Shaping a nanobody to a mixed surface on a deazaflavin-dependent oxidoreductase

A surface that mixes nonpolar side chains, exposed backbone and charges of both signs poses a chemical problem: a binder must cover the nonpolar parts without leaving buried polar groups unpaired. The site studied here, on a nitroreductase family deazaflavin-dependent oxidoreductase from Actinomycetes, was of this kind, and the binder was a 121-residue nanobody.

Target sequence: MRVEHQGCYAIVASLGGAPTHPAWYYNVQAHPHVELQDGPISRDMIAREVEGAEKAMWWQRAVAAWPDYDEYQKNTDRIIPVFVLEPVAT

Starting nanobody: QVQLVESGGGSVQAGGSLRLSCAASGYISSTAIYAWFRQAPGKGDERVAVISSYTGYINYADSVKGRFTISQDNAKNTVYLQMNSLKPEDTALYYCASFDEDEFPGFEINWGQGTQVTVSS

A model of the two together, with the target as the first chain:
């Protein structure tokens, strides 16, 4: 789902509530410079895993876009990770 | 990239049943999520049902819960929507959609073209 706020994006490692993280979680964790395709636009971004209050805010934005994220979290003991993608600073 | 083709729409009297099919072809992911949406005249899209291929997660809109059943046949790469006890307010253009949460980044949604369902009293 597209989750955007003020030029930053969230990507949610939900994998539909599966008990393990999606493979891309580990790839992004190891290589946080990513290319984000948003429709016709491609941007270089840096991923940062969020926790605590910042994660709670981004989680609420994510649920607004796809309410099933709350249900996915209820269906697993895994804490579903969230990355925030920030534009590469020039 | 996956291609989605819906079928099974048509006209039916209230109380009747229809079964919609969404056939997937091309690149098909074992971690795909499929959803049925509908758009009634003059209304926005309503997400009707969701199925996750990987986890077996299923969810329904309250308006259809107990009447509609989503299912998947992995051997045929097809998602079904069994619609029972149809009401005139179920009249809409029904679309299937898919996206894959194991492919990064997962912003792209693949849409079918839709199939019309008309329920008359």
């Amino acid at each position: 789902m597209r989750v955007e706020h003020q030029g930053c994006y969230a990507i949610v490692a939900s994998l539909g509530g599966a008990p393990t993280h999606p493979a891309w979680y580990y790839n992004v964790q190891a290589h946080p410079h990513v290319e984000l395709q948003d429709g016709p636009i491609s941007r270089d971004m840096i991923a940062r895993e969020v926790e605590g209050a910042e994660k709670a805010m981004w989680w609420q934005r994510a649920v607004a876009a796809w309410p099933d994220y709350d249900e996915y979290q209820k269906n697993t003991d895994r804490i579903i990770p969230v990355f925030v993608l920030e534009p590469v600073a020039t | 990239q996956v291609q989605l083709v819906e079928s099974g729409g048509g006209s039916v009297q209230a109380g009747g049943s229809l079964r919609l099919s969404c056939a997937a072809s091309g690149y098909i992911s074992s971690t795909a999520i499929y959803a049925w949406f509908r758009q009634a005249p003059g209304k926005g899209d309503e997400r009707v049902a969701v199925i996750s291929s990987y986890t077996g997660y299923i969810n329904y809109a309250d308006s259809v819960k107990g009447r509609f059943t989503i299912s998947q046949d992995n051997a045929k790469n097809t998602v079904y929507l069994q619609m029972n006890s149809l009401k005139p307010e179920d009249t809409a253009l029904y679309y299937c959609a898919s996206f894959d949460e194991d492919e990064f980044p997962g912003f792209e949604i693949n849409w079918g073209q839709g199939t019309q369902v008309t329920v008359s009293s």

Every structure and binding outcome described here was computed rather than measured. Residues are numbered sequentially along each chain, not by an antibody scheme.

In the starting model, the nanobody's CDR2 lay against the target's L15 to A18 loop and the helix bearing D68, E71 and Y72, while framework R47 formed a salt bridge with target D68. CDR3 reached from the same target loop across W24 to the amino terminus. Each mutant was made from, and compared with, the best design so far, called the baseline.

The first mutant carried Y54->E in CDR2, where the tyrosine had rested on target L15 and A18. This sequence was predicted to bind the target far more loosely. No reliable pose emerged, but a carboxylate was probably a poor partner for two nonpolar side chains, since it sheds water at a high cost.

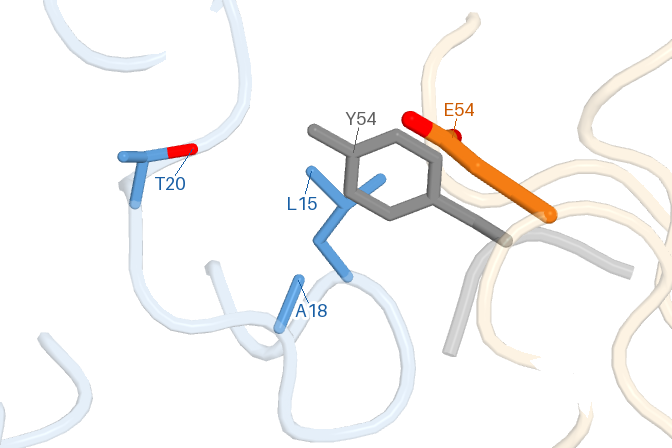
Y54->E beside target L15, A18 and T20, with the old side chain gray, the new one orange and target residues blue. Dashes in these pictures mark polar contacts in a single prediction; the text counts only contacts that most of the models share.

The second mutant combined T55->N, N59->R and F99->Y. T55 had hydrogen-bonded to the backbone of target G16 and touched A18, N59 had bonded to target D68, and F99 had lain against target M1 and W66. Following these edits, the modelled complex was much less stable. Its geometry was uncertain, and although either hydrogen bond may have suffered, no single edit could be blamed.

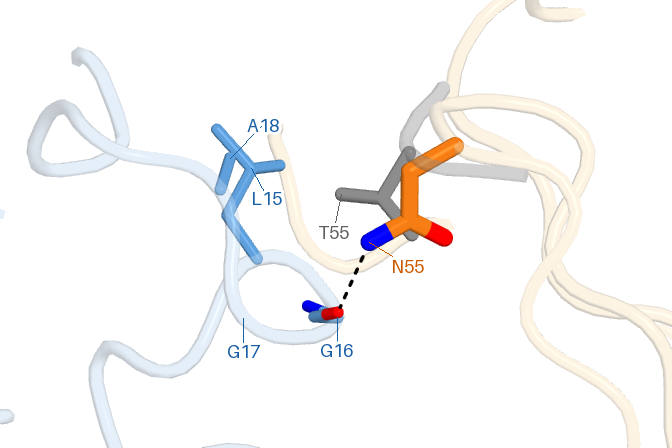
T55->N beside the target loop from L15 to A18.

N59->D and P105->L changed a hydrogen-bond partner of target D68 and a CDR3 proline touching target L36. In this mutant, predicted recognition of the target was far poorer, with no settled pose. Aspartate could have repelled target D68, and losing the proline ring could have loosened CDR3.

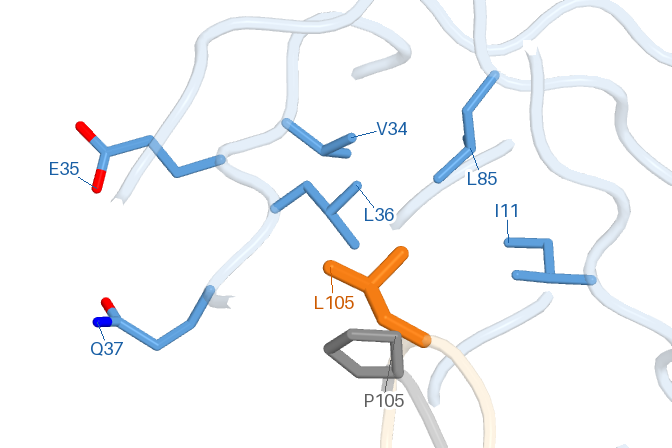
P105->L near target I11, V34 and L36.

V50->I, T55->H and F99->Y enlarged three side chains. V50 had touched target W66, T55 target G16 and A18, and F99 target M1 and W66. Set against the baseline, this mutant was a weaker binder in the prediction. It could not be placed with confidence, so crowding remained only a possible cause.

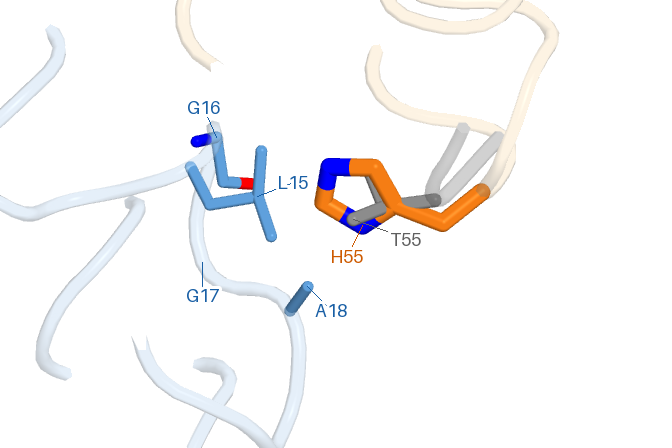
T55->H beside target L15, G16, G17 and A18.

Next came I33->W and Y57->W. I33 in CDR1 had only grazed target W66 and Y72, whereas Y57 had hydrogen-bonded to target D68 and lain along E71 and Y72. The two tryptophans were expected to make a much poorer binder than the baseline. No dependable pose was found, and one or both indole rings may have been too bulky beside the target helix.

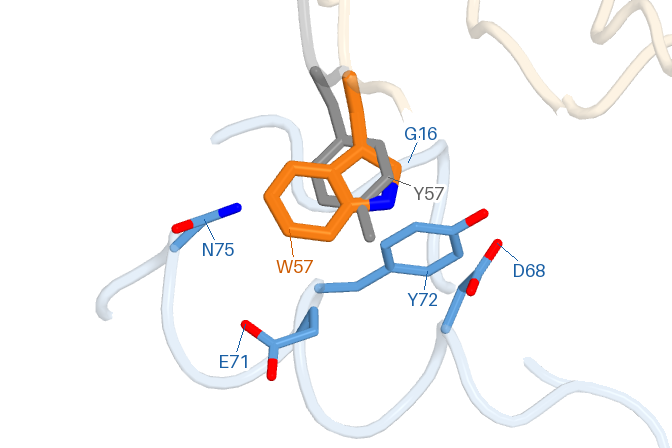
Y57->W near target D68, E71, Y72 and N75.

F99->L, E103->S and I109->L all fell in CDR3. F99 had contacted target M1 and W66, E103 had brushed target W24, and I109 had rested on target M1. According to the prediction, this mutant bound better than the baseline, and all three edits were carried forward. The new side chains made only glancing contacts, but binder E108 gained a salt bridge with target R2, I33 settled against target Y72, and F107 took over from G106 a backbone hydrogen bond to target M1. The benefit therefore seemed to come from a repositioned loop.

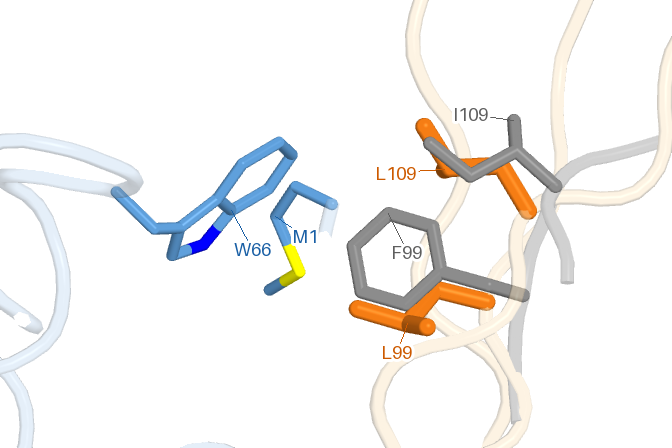
F99->L and I109->L near target M1 and W66.

The seventh mutant joined T31->S, Y57->L and E101->D. T31 had touched target L15, and Y57 target D68, E71 and Y72. E101 had met target L15 and hydrogen-bonded to S14, G16 and W24. The sequence containing these edits was computed to bind more loosely. S31 scarcely reached target L15, D101 bonded to the backbone of target L15 instead of G16, and L57 met target Y72 and N75 but lost the bond to D68. Any of these shifts could have contributed.

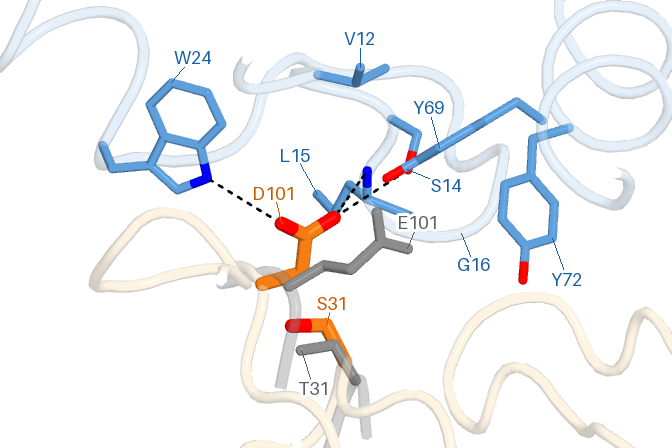
E101->D and T31->S near target S14, L15, G16 and W24.

Y57->L was then paired with F107->E. Y57 had lain along the target helix, while F107 had contacted target M1, R2, I11 and L36 and shared a backbone hydrogen bond with M1. Following the two edits, the predicted complex was far less stable and had no well-defined pose. This baseline may have depended on one or both aromatic rings.

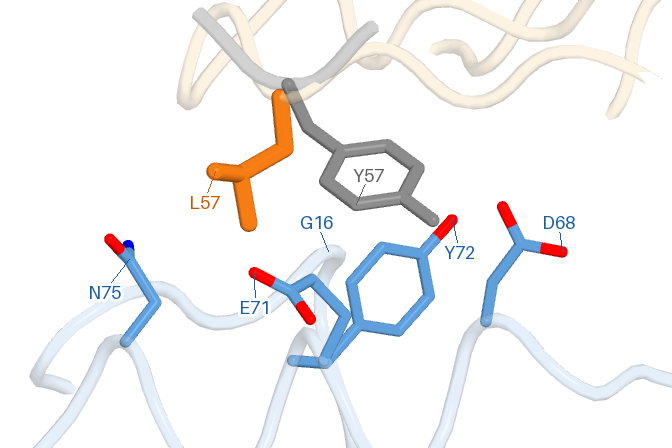
Y57->L beside target D68, E71, Y72 and N75.

S103->G and L109->I altered residues that had only skimmed target W24 and M1, respectively. In this mutant, modelled recognition was much poorer. I109 gained a backbone bond to target M1 and contacts with A65 and W66, but binder D102 lost its hold on target L15 and A23, and P105 left target L36. A local gain apparently came at the expense of the rest of CDR3.

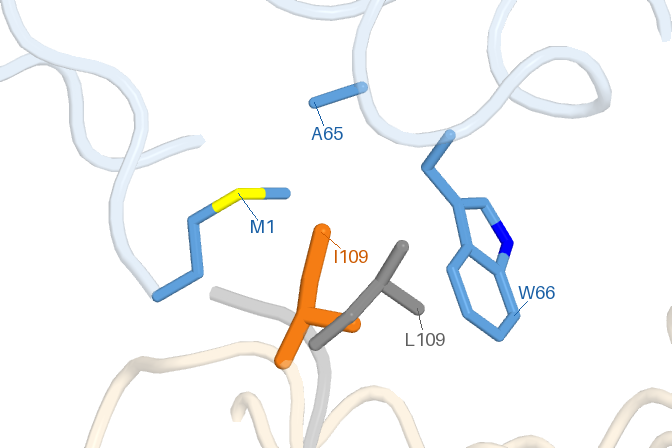
L109->I near target M1, A65 and W66, with the old binder laid onto the new pose.

E101->D was next made alone, shortening by one methylene the residue that engaged target S14, L15, G16 and W24. Against the baseline, the mutant was a far weaker predicted binder. D101 kept its contacts with target L15 and G16 but lost the hydrogen bonds to S14 and W24, and binder I33 parted from target Y72. In these surroundings, aspartate seemed too short to satisfy the whole network.

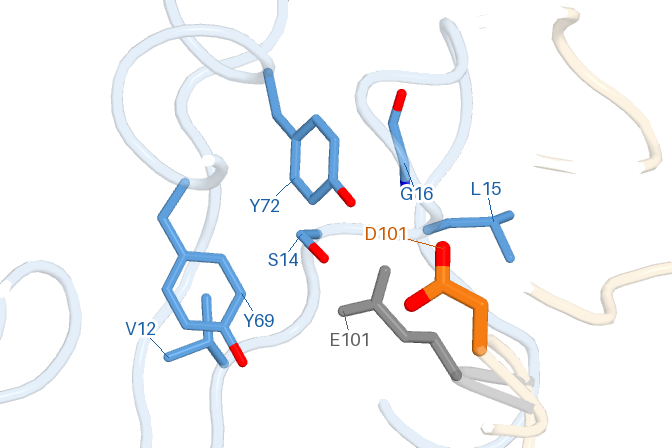
E101->D near target S14, L15 and G16.

Another mutant combined E101->D with T31->S and A32->G in CDR1. E101 had held the same network, T31 had touched target L15, and A32 had made no lasting contact. Together the edits were expected to give a better binder than the baseline, and all were kept. S31 and D101 both contacted target L15, and D101 retained the bonds to target G16 and W24, although binder N59 lost its bond to target D68. Since E101->D alone had fared badly, the CDR1 pair made the difference, perhaps because smaller residues let the neighboring loops settle around the shorter acid.

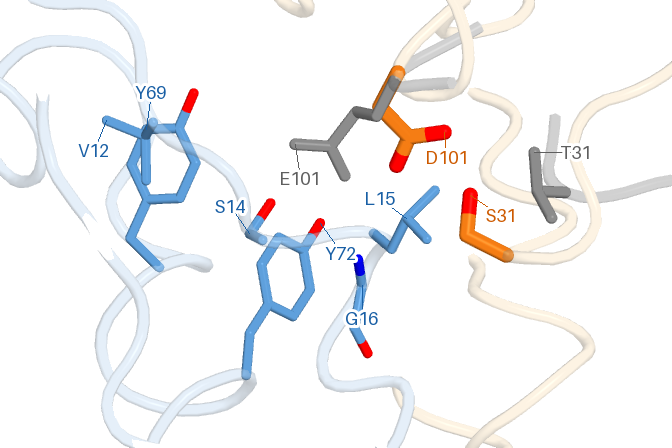
E101->D and T31->S beside target S14, L15 and G16.

Y57->L and F107->E were then made on this baseline, in which Y57 had bonded to target D68 and touched E71, and F107 had contacted target M1, R2 and I11. The prediction had this mutant binding better, and it became the baseline. L57 lay against target E71, Y72 and N75, while E107 kept only the backbone bond to target M1. Binder V50 gained contact with target W66, and T55 a hydrogen bond to target G16. The same pair had been strongly disfavored earlier, so the intervening edits at 31, 32 and 101 had presumably changed how the nanobody sat.

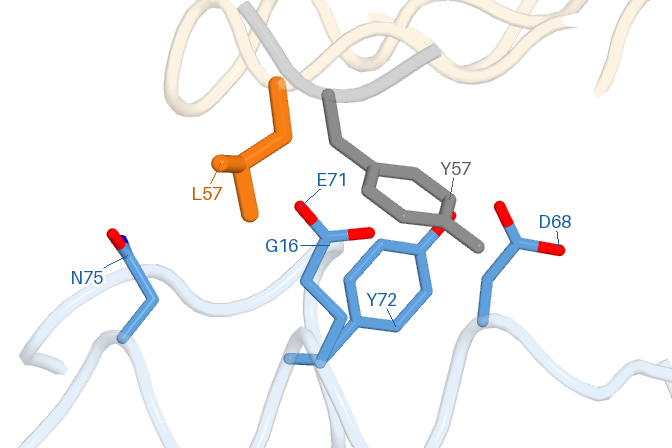
Y57->L with target D68, E71, Y72 and N75.

P105->D replaced a proline that by now rested on target W24 and V28. The resulting sequence was predicted to bind much more loosely, and no trustworthy pose was obtained. A charge facing this nonpolar patch, or the loss of proline's backbone restraint, could account for the result.

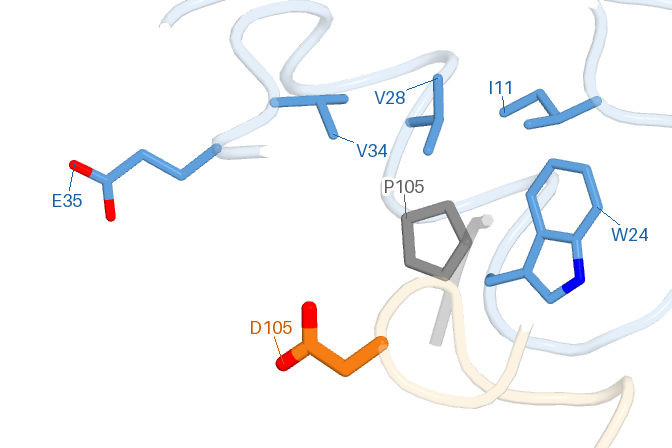
P105->D near target W24, V28 and V34, with the mutant laid onto the earlier design's pose.

Y54->R changed a tyrosine whose contact in this baseline was target L15. Following the edit, the modelled complex was more stable, and arginine was retained. R54 still lay against target L15, while binder S52 gained contact with target G16 and P105 with target V34, though D101 lost hydrogen bonds to target S14 and L15. Arginine's long aliphatic stem may have stood in for the ring as glutamate's shorter one had not in the starting design. No salt bridge appeared to explain the gain.

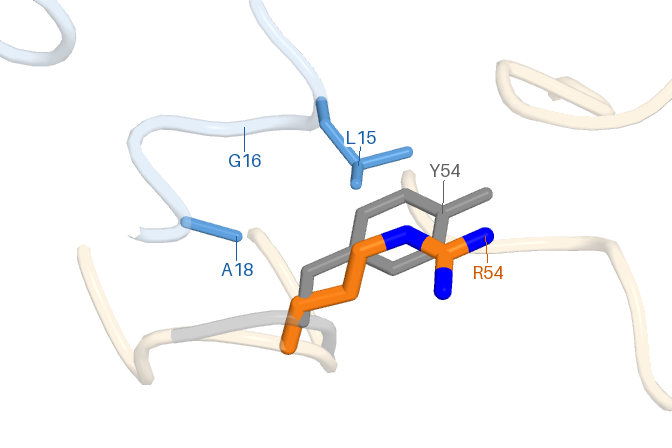
Y54->R beside target L15, G16 and A18.

L57->S put a small polar residue where leucine had touched target Y72 and N75. Computed recognition of the target was far poorer, and the pose was unresolved. Serine probably offered too little nonpolar surface to cover this face of the helix.

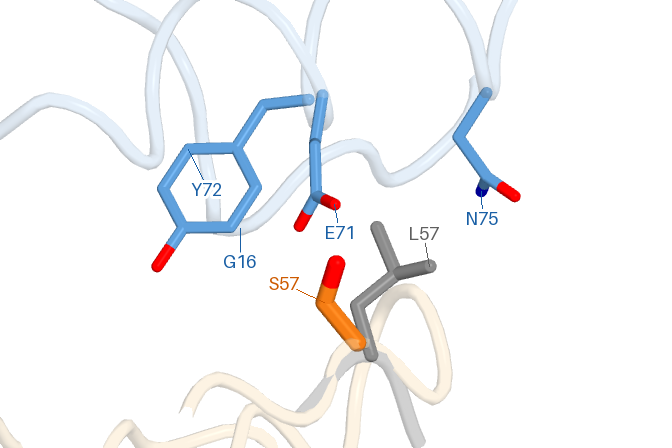
L57->S near target E71, Y72 and N75, with the mutant laid onto the earlier design's pose.

D101->I and P105->W came together. D101 had touched target L15 and bonded through its backbone to W24, and P105 had nestled among target W24, V28 and V34. Set against the baseline, this mutant was predicted to be a much weaker binder, with no clear pose. Isoleucine may have been unsuited to the target loop's exposed backbone, or tryptophan too large for the proline's place.

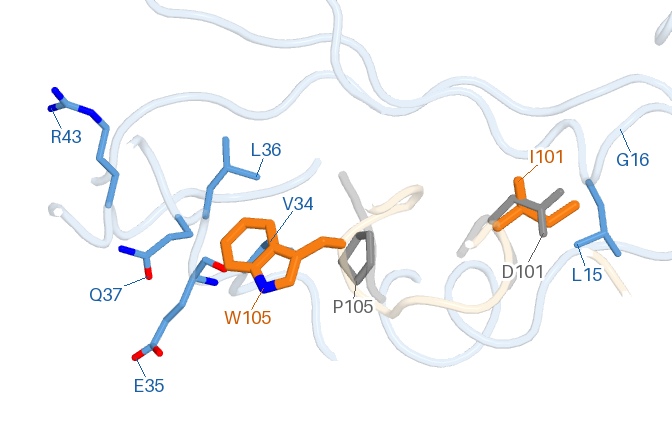
P105->W and D101->I near target L15, G16, V34 and L36, with the mutant laid onto the earlier design's pose.

D102->E, F104->P and P105->I rewrote the middle of CDR3. D102 had touched target L15 and paired its backbone with A23 and W24, F104 had grazed target W24, and P105 had occupied the nonpolar patch. The edits were expected to yield a far poorer binder than the baseline. No convincing pose remained, possibly because moving the proline distorted the backbone needed for that pairing.

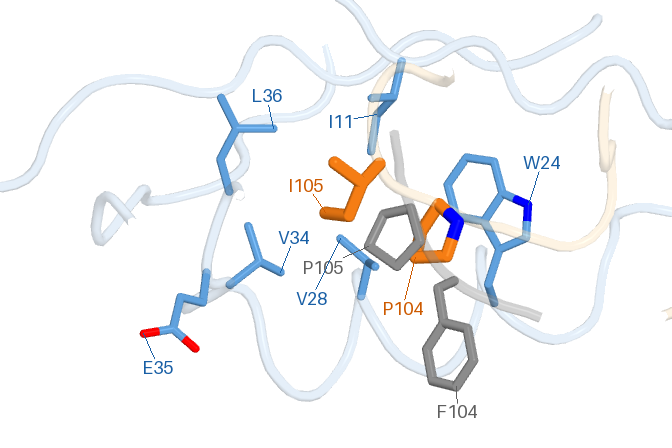
P105->I and F104->P near target W24, V28 and V34.

L57->G, F104->V and E108->G each reduced a side chain. L57 had contacted target Y72 and N75, F104 had brushed target W24, and E108 had formed the salt bridge with target R2. According to the prediction, this mutant bound far worse than the baseline. It could not be positioned reliably, and the loss of helix contact and of the ion pair were both plausible causes.

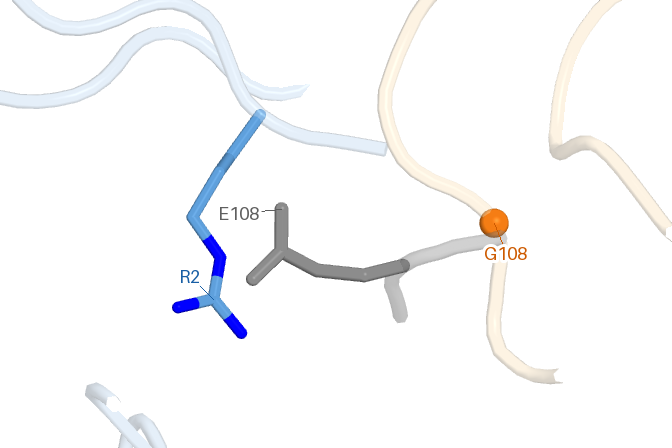
E108->G beside target R2, with the mutant laid onto the earlier design's pose.

The best design overall was the baseline established by Y54->R, which also carried T31->S, A32->G, Y57->L, F99->L, E101->D, E103->S, F107->E and I109->L. It was predicted to bind far better than the starting nanobody, and its interface was modelled with confidence.

Final nanobody: QVQLVESGGGSVQAGGSLRLSCAASGYISSSGIYAWFRQAPGKGDERVAVISSRTGLINYADSVKGRFTISQDNAKNTVYLQMNSLKPEDTALYYCASLDDDSFPGEELNWGQGTQVTVSS

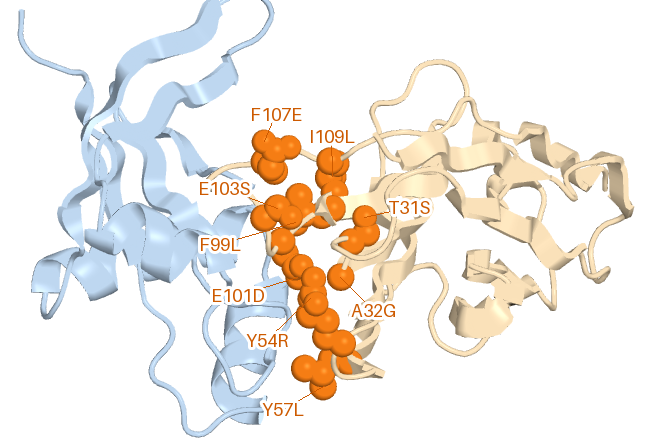
The whole final complex, with the target pale blue, the binder pale orange and side chains that differ from the start as orange spheres.

Taken together, the predictions favored a binder that paired with the target's exposed backbone and covered its nonpolar patches with moderately sized side chains. Binder S52 and T55, both small hydroxyl residues, bonded to target G16. Acidic D101 and D102 lay on target L15 and used their backbones to hold the A23 to W24 segment, with aspartate at 101 favored only alongside the small S31 and G32. Proline at 105 suited target W24, V28 and V34, leucine at 57 suited target Y72 and N75, and arginine at 54 suited target L15. Binder V50 and L99 covered target W66 and M1, respectively. The target's charges found partners too, D68 in binder R47 and N59, and R2 in binder E108.

The predictions disfavored an acid at binder position 54 or 105 and serine at 57. Every mutant that replaced T55, N59 or P105 also fared worse, although mostly with other edits present. Several preferences depended on context, so an edit disfavored on one baseline could be favored once other parts of the binder had changed.